# A nanobody against the strand and helix surface of a Bacillus methyltransferase

The target is a Bacillus methyltransferase, or possibly one domain of it. Its site combines strands bearing polar side chains and an isoleucine, a helix presenting leucine and phenylalanine, and neighbouring loops.

Target sequence: MNKKSVNVKIGDSVQFRYRHDSSVTLIGSVVNVLTNTIIVDVSDSSNKIPGLENRQLVKLGQFKKICKQDLFLAQ

Starting nanobody (VHH): QLQLVESGGGLVQAGGSMRLSCAASGTDIIYAWGWHRQAPGKQRELVAKIIHMLTGYDDSVKGRFTISRDNTKNTVYLQMNSLKVEDTAVYYCAASPDLDTKFSYWGQGTQVTVSS

Predicted complex (target, then binder):
Amino acid sequence: MNKKSVNVKIGDSVQFRYRHDSSVTLIGSVVNVLTNTIIVDVSDSSNKIPGLENRQLVKLGQFKKICKQDLFLAQ
Amino acid sequence: QLQLVESGGGLVQAGGSMRLSCAASGTDIIYAWGWHRQAPGKQRELVAKIIHMLTGYDDSVKGRFTISRDNTKNTVYLQMNSLKVEDTAVYYCAASPDLDTKFSYWGQGTQVTVSS
Repeated sequence: MNKKSVNVKIGDSVQFRYRHDSSVTLIGSVVNVLTNTIIVDVSDSSNKIPGLENRQLVKLGQFKKICKQDLFLAQ
Repeated sequence: QLQLVESGGGLVQAGGSMRLSCAASGTDIIYAWGWHRQAPGKQRELVAKIIHMLTGYDDSVKGRFTISRDNTKNTVYLQMNSLKVEDTAVYYCAASPDLDTKFSYWGQGTQVTVSS
């Protein structure tokens, strides 16, 4: 089993695929870090997706952390 | 399917302040907003970008300009303080339905003119 080194903490911004529609990417803030999952608050996105729960459970390896240095690196 | 409309531009004296607004209409989810500007005879350049709560700025405006968003109004703002003559440009709002920084939707532009 490959070990994934993920340095994520409460307050980080993350992106991940919505489990009920993988064509939708969600962004939110980490509100809890568990052993193999994180809990992400996506309430900033909920007004665009009917029925979206504000808290999403996301497995390690299924999210990408958004870092400040990424804002100007890709054009 | 997504339309962006800028407002708030105009004429201002050097040292002054101005706030630009850009409202989106349509159904697409917006993941990233950017403000770009294009001065006469120059290429369009990214000035400020916001993804979620993370912001980034070009060095020429850092400390003077602030990008912000209001998710409930589907709107992005650019607060411009301590304006200089060299900030004179057409300012464009841009939005991306995608998290890789390529902007797919653009506003019509709003002129900002800073007089000395």

All structures and outcomes here are computed predictions, not laboratory measurements. Numbering is sequential along each chain and follows no antibody scheme. Each variant makes several swaps in the parent sequence, the best binder up to that point.

## CDR2 across the strands and helix

The first variant is K49V/H52E/Y57D/T101R. Binder K49 lies against target L71 and hydrogen-bonds to its backbone, while H52 bonds to target S13 and covers I27, G28 and S29. Binder Y57 and T101 only graze the helix. The variant ranks lower and has no reliable modelled placement. Replacing two hydrogen-bonding residues at once is a plausible cause.

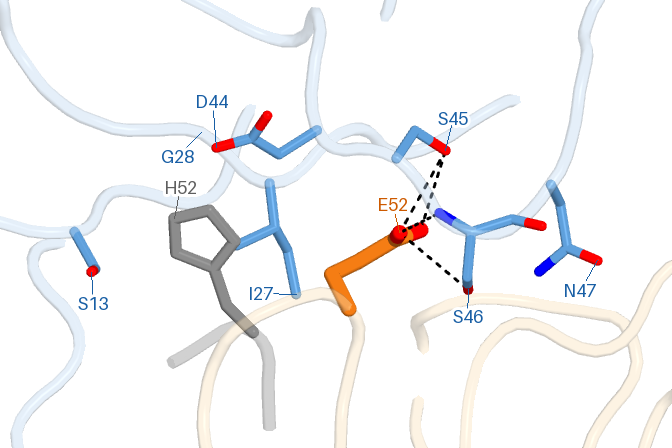
H52E, with the old side chain gray, the new one orange and target residues, including S13, I27 and D44, blue. These views use one predicted model apiece and draw its polar contacts as dashes; the text goes by what most predictions agree on, which may be fewer bonds.

Y31D/K49E/T55P/D58I replaces Y31, which bonds to the backbone of target T25 and rests on I27, along with K49 and two residues at the helix's edge. Predicted binding is much weaker, and the pose is uncertain. Carboxylates cannot donate the original hydrogen bonds, and proline may distort CDR2.

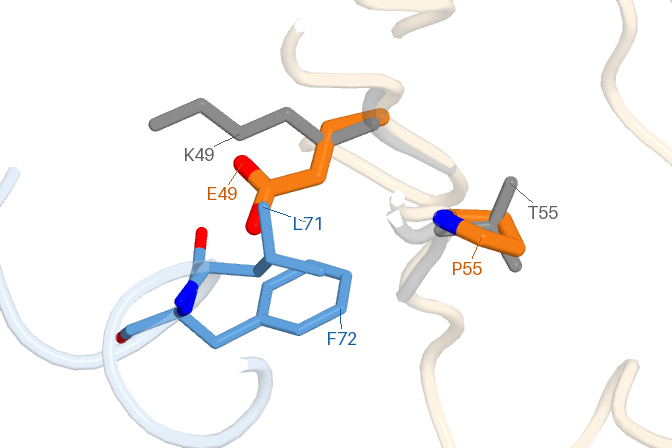
K49E and T55P near target L71 and F72, with the variant overlaid on the parent's pose.

In I51Y/L54I/K102R, the outgoing I51 and L54 both touch target I66 and L71, while K102 has no consistent partner. This combination ranks far lower. No dependable complex emerges, so contacts cannot identify the swap responsible.

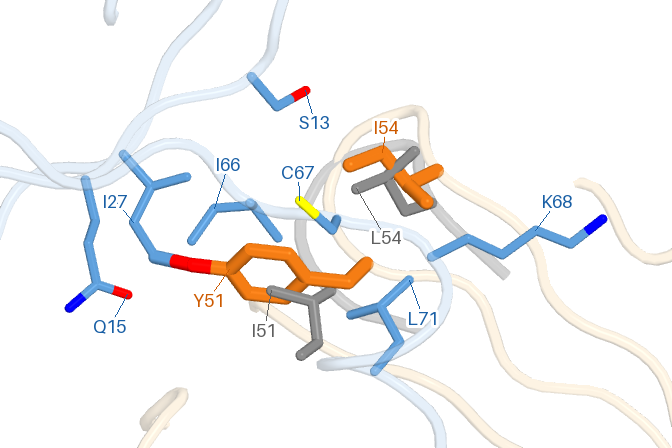
L54I and I51Y among target Q15, I27, I66 and L71.

Y31W/K49R/L99F alters the two residues bonded to the backbone of target T25 and L71, plus L99, which meets target Q15 and I27. The ranking is essentially unchanged, and the parent sequence stays. Binder W31 keeps the T25 bond, R49 touches L71 without bonding, and F99 gains a backbone hydrogen bond to target Q15. Similar chemistry probably explains the tolerance, although gains and losses may also cancel.

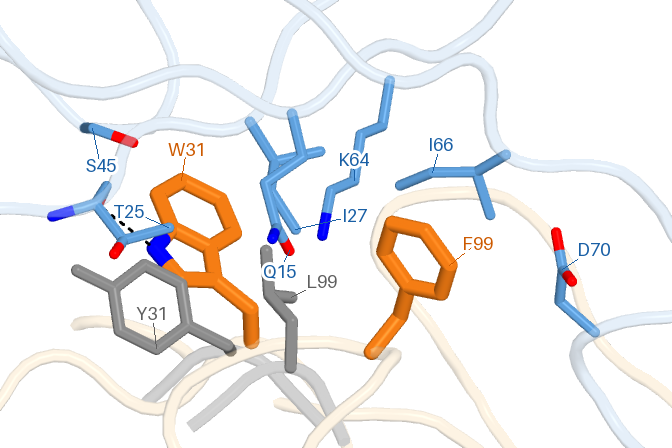
Y31W and L99F with target Q15, T25, I27 and I66.

D28K/H52Y/G56I changes the histidine at target S13, together with D28 and G56, which skim target K48 and the helix respectively. It is inferior by the score, with no trustworthy pose. Tyrosine may be too long to reproduce histidine's bond to S13.

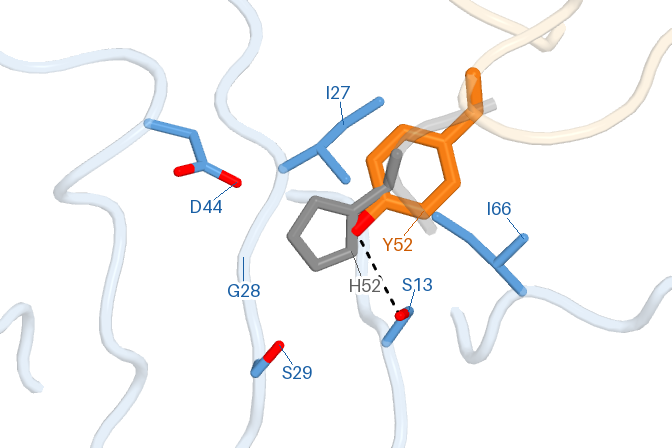
H52Y beside target S13, I27, G28 and S29.

Binder I29 leans on target I49, and I51 on I66 and L71. I29L/I51Y/G56Y/Y57L swaps both, plus two residues that brush target F72. Predicted binding is weaker. The placement is unresolved, though two new tyrosines might crowd the space around target L71.

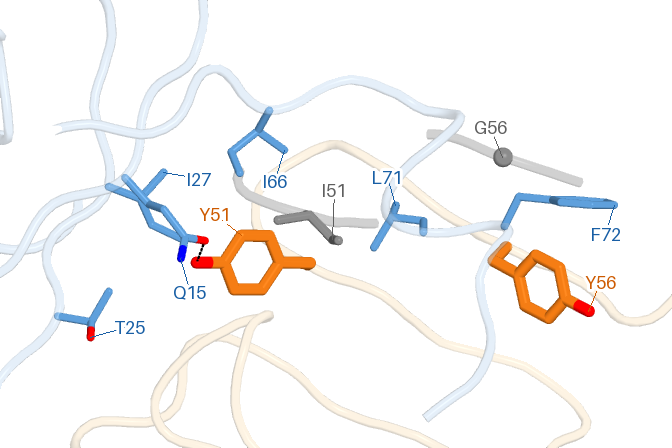
I51Y and G56Y near target I66, L71 and F72.

I29A/Y31F/L54F/Y57L changes the binder's contacts with target I49, T25, the I66/C67/L71 patch and, marginally, F72. The result ranks lower and lacks a credible pose. Phenylalanine at 31 has no hydroxyl for the T25 bond, and a ring at 54 may fit poorly. The starting nanobody remains the parent sequence.

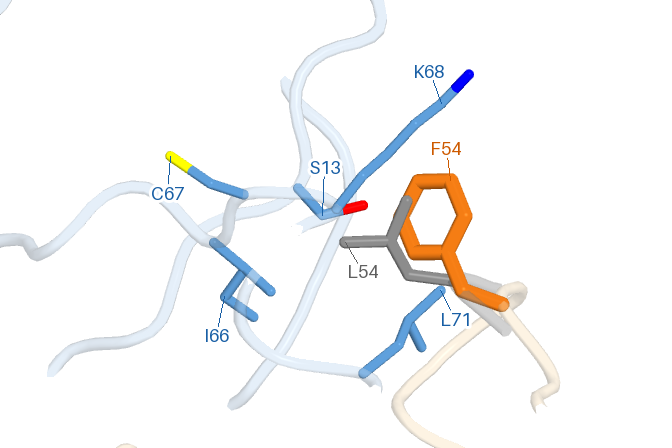
L54F facing target I66, C67, K68 and L71.

## The rim and centre of the CDR2 footprint

M53K/G56V/T101L replaces three residues in glancing contact: M53 with target S13 and S29, G56 with L71 and F72, and T101 with D70 and A74. Predicted binding is much stronger, and this becomes the parent sequence. Binder K53 now hydrogen-bonds to target S29 and V56 settles against L71, whereas L101 remains peripheral. Elsewhere, the backbone of binder T72 bonds to target N47, and L99 leaves target Q15. A donor for the serine and a compact nonpolar partner for the leucine probably help, though neither is tested alone.

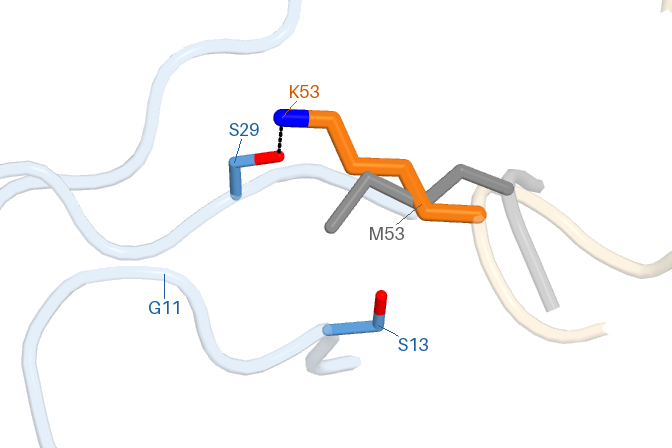
M53K beside target G11, S13 and S29.

Next comes D28G/I51Y/L54I/L99I. In the new parent, the backbone of D28 bonds to target K48, I51 touches target L71, L54 covers the I66/C67/L71 patch, and L99 meets target T25. The variant ranks higher, and all four swaps are carried forward. Binder Y51 hydrogen-bonds to target Q15 while lying across I27, I66 and L71. Binder I54 adds target S13 and K68, I99 adds target Q15, and G28 retains the backbone bond. Tyrosine seems suited to a nonpolar patch with an amide at its edge. Yet I51Y/L54I ranks far lower alongside K102R in the starting nanobody, so its value apparently depends on the surrounding sequence.

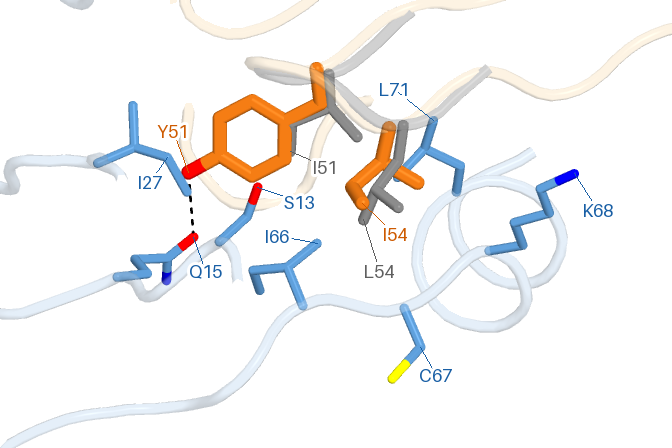
L54I and I51Y with target S13, Q15, I27, I66, K68 and L71.

G28D/W33M/Y51L/S104D exchanges that tyrosine, the glycine bonded to target K48, and two residues without stable contacts. By the score it is inferior. Binder L51 keeps the nonpolar contacts but cannot bond to target Q15, and H52 loses its bond to target S13. New hydrogen bonds to target A74 and D44 apparently do not compensate.

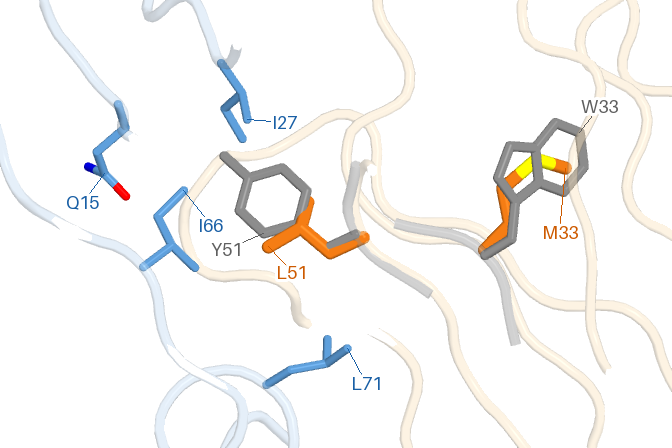
Y51L and W33M with target Q15, I27, I66 and L71.

Y51I/I54L/V56G/L101G returns three CDR2 residues around target L71 to their starting identities and removes the side chain resting on target A74. It ranks much lower. The bond to target Q15 disappears, L54 no longer reaches target K68, and both glycines make only faint contact. Thinner coverage of the helix probably compounds the lost bond.

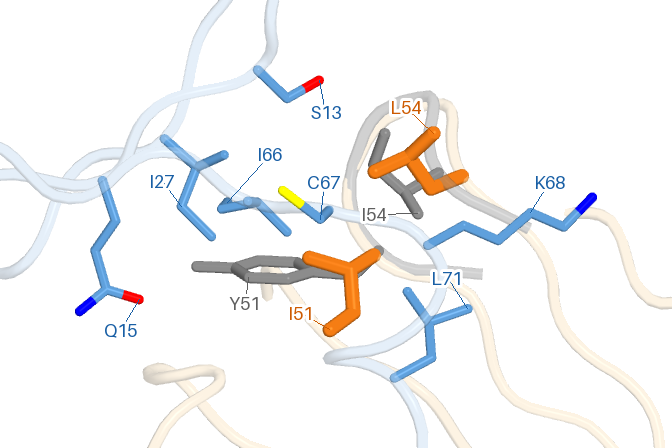
I54L and Y51I near target Q15, I66, K68 and L71.

## The strand contacts at target T25 and S29

Y31V/Y51I/K53G/V56L replaces the side chains bonded to target T25, Q15 and S29, plus the valine against K68, L71 and F72. Predicted binding is far weaker. Those bonds all vanish, and L56 retains target L71 and F72 but not K68. A new salt bridge between binder D98 and target R17 seems insufficient to offset the losses along the strands.

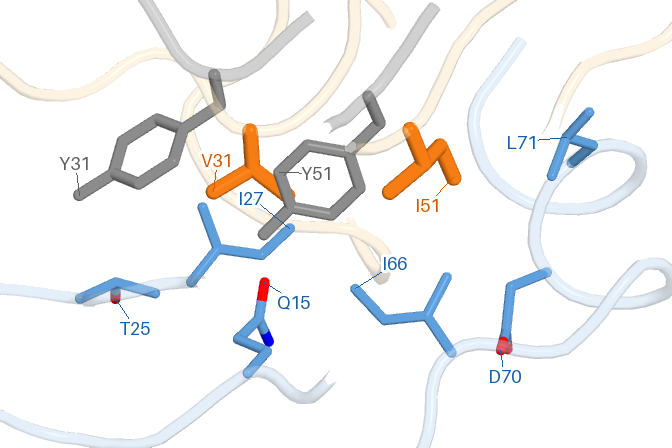
Y51I and Y31V with target Q15, T25, I27 and L71.

Y31F/I54L/I99L removes the hydroxyl bonded to target T25 and shifts the branching of two isoleucines, one on the patch around target I66, the other on Q15 and T25. The variant is markedly inferior by the score. Binder F31 scarcely reaches T25, L54 loses target K68, and L99 loses target Q15. Both the hydrogen bond and side-chain shape may matter, but their shares cannot be separated.

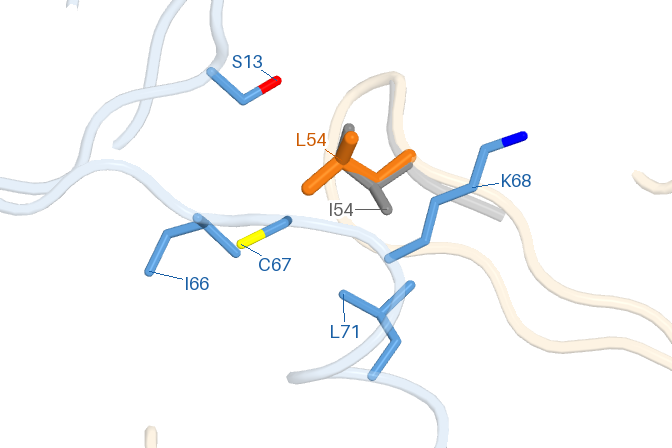
I54L against target S13, I66, C67, K68 and L71.

In I29V/I50N/H52Y/V56I, the outgoing I29 and I50 are marginal contacts, H52 bonds to target S13 and S29, and V56 sits on the helix. The variant ranks lower. Binder Y52 bonds to S29 but not S13, I56 keeps valine's partners, and K53 gains a salt bridge to target D44. The cost may come from the missing S13 bond, from binder L101 leaving target A74, or from making position 50 polar.

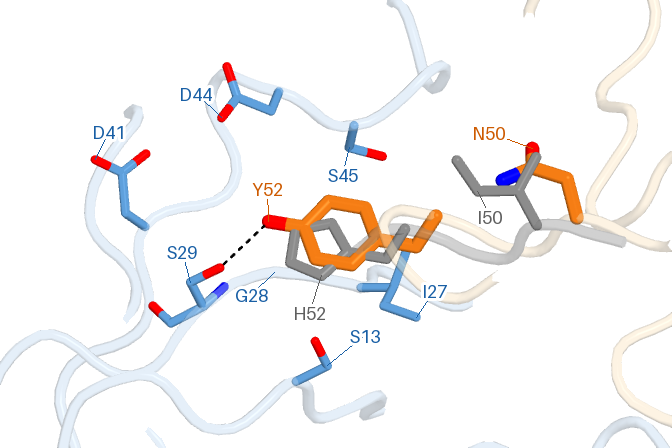
H52Y and I50N with target S13, I27, S29 and D44.

## The helix around target L71 and A74

Y51S/V56Y/L101Y shrinks the residue spanning target Q15 and L71, and enlarges those on F72 and A74. It ranks far below the parent sequence, with no well-defined pose. Serine is probably too short to replace the tyrosine, while the new rings may crowd the helix.

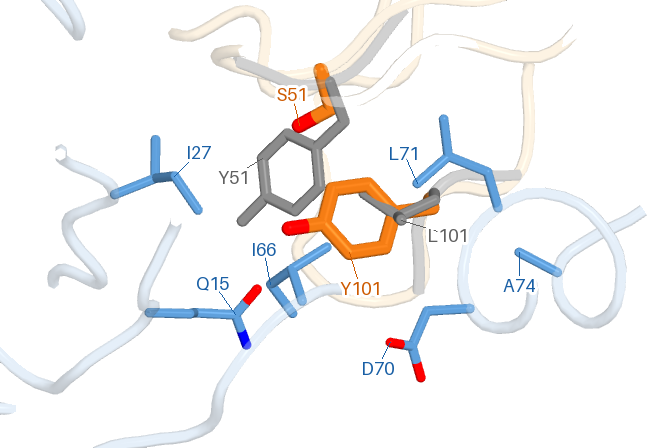
L101Y and Y51S overlaid on the parent's pose, near target Q15, I66, L71 and A74.

Y31F/T55N/Y57P/D100E changes the donor to target T25, light contacts from T55 and D100 to the helix, and Y57, which now has no regular partner. Predicted binding is much weaker, and the complex is poorly determined. The missing hydroxyl is again a suspect, as is backbone strain from proline.

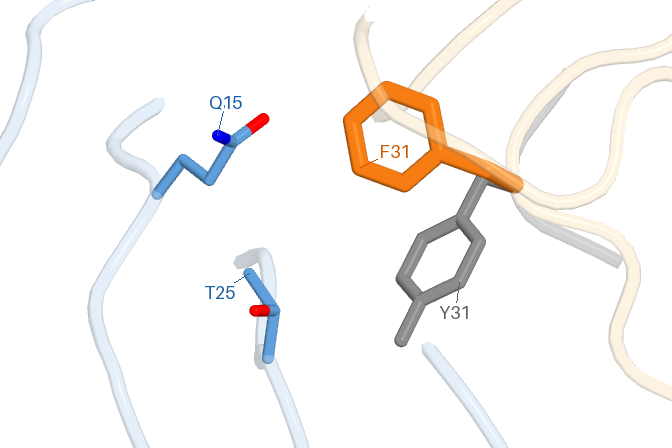
Y31F beside target Q15 and T25, overlaid on the parent's pose.

With K49L/I99N/K102L, the binder gives up the lysine bonded to target L71, the isoleucine on Q15 and T25, and a lysine just reaching A74. The variant ranks far lower and cannot be placed reliably. Likely contributors are the loss of a long cationic side chain at 49 and of nonpolar surface at 99.

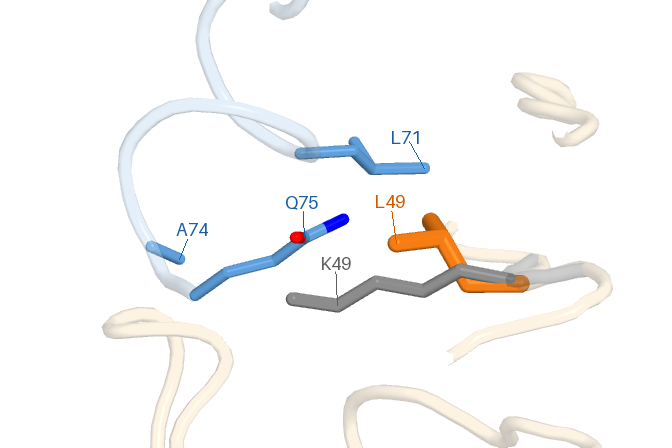
K49L near target L71, A74 and Q75, overlaid on the parent's pose.

## The whole interface

The best design is D28G/I51Y/M53K/L54I/G56V/L99I/T101L. It ranks far higher than the starting nanobody, and its interface is predicted with moderate confidence.

Final sequence: QLQLVESGGGLVQAGGSMRLSCAASGTGIIYAWGWHRQAPGKQRELVAKIYHKITVYDDSVKGRFTISRDNTKNTVYLQMNSLKVEDTAVYYCAASPDIDLKFSYWGQGTQVTVSS

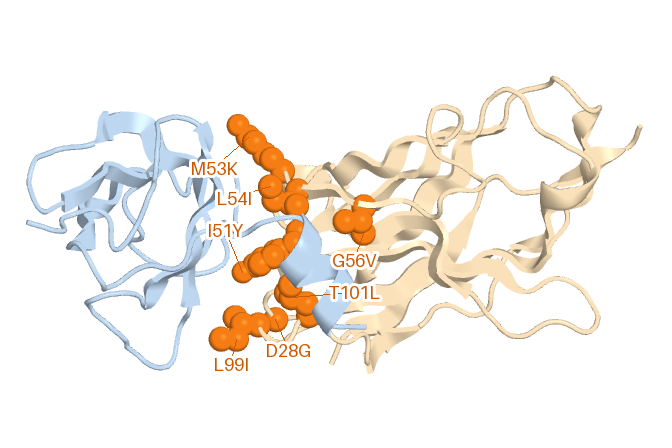
The final complex, with the target pale blue, the binder pale orange and side chains that differ from the start as orange spheres.

The predictions favor a binder whose CDR2 covers the target's nonpolar I27, I66, L71 and F72 while hydrogen-bonding to the adjacent strands. Binder Y51 does both, reaching target Q15. Histidine at 52 serves target S13 and S29, lysine at 53 also bonds to S29, and the β-branched I54 and V56 fit against the helix.

Around this core, they favor an aromatic hydrogen-bond donor at binder position 31 for the backbone of target T25, and a long basic side chain at 49 beside target L71. Aliphatic residues at 99 and 101 extend the footprint, the backbone of G28 holds target K48, and framework R69 and N71 engage target D44.

The predictions argue against losing the donor at 31, placing aliphatic or acidic residues at 49, replacing H52, adding rings at 54 or 56, and introducing proline into CDR2. Because every swap is tested in combination, these preferences are inferences, and positions 51 and 54 show that the same swaps can fare very differently in different company.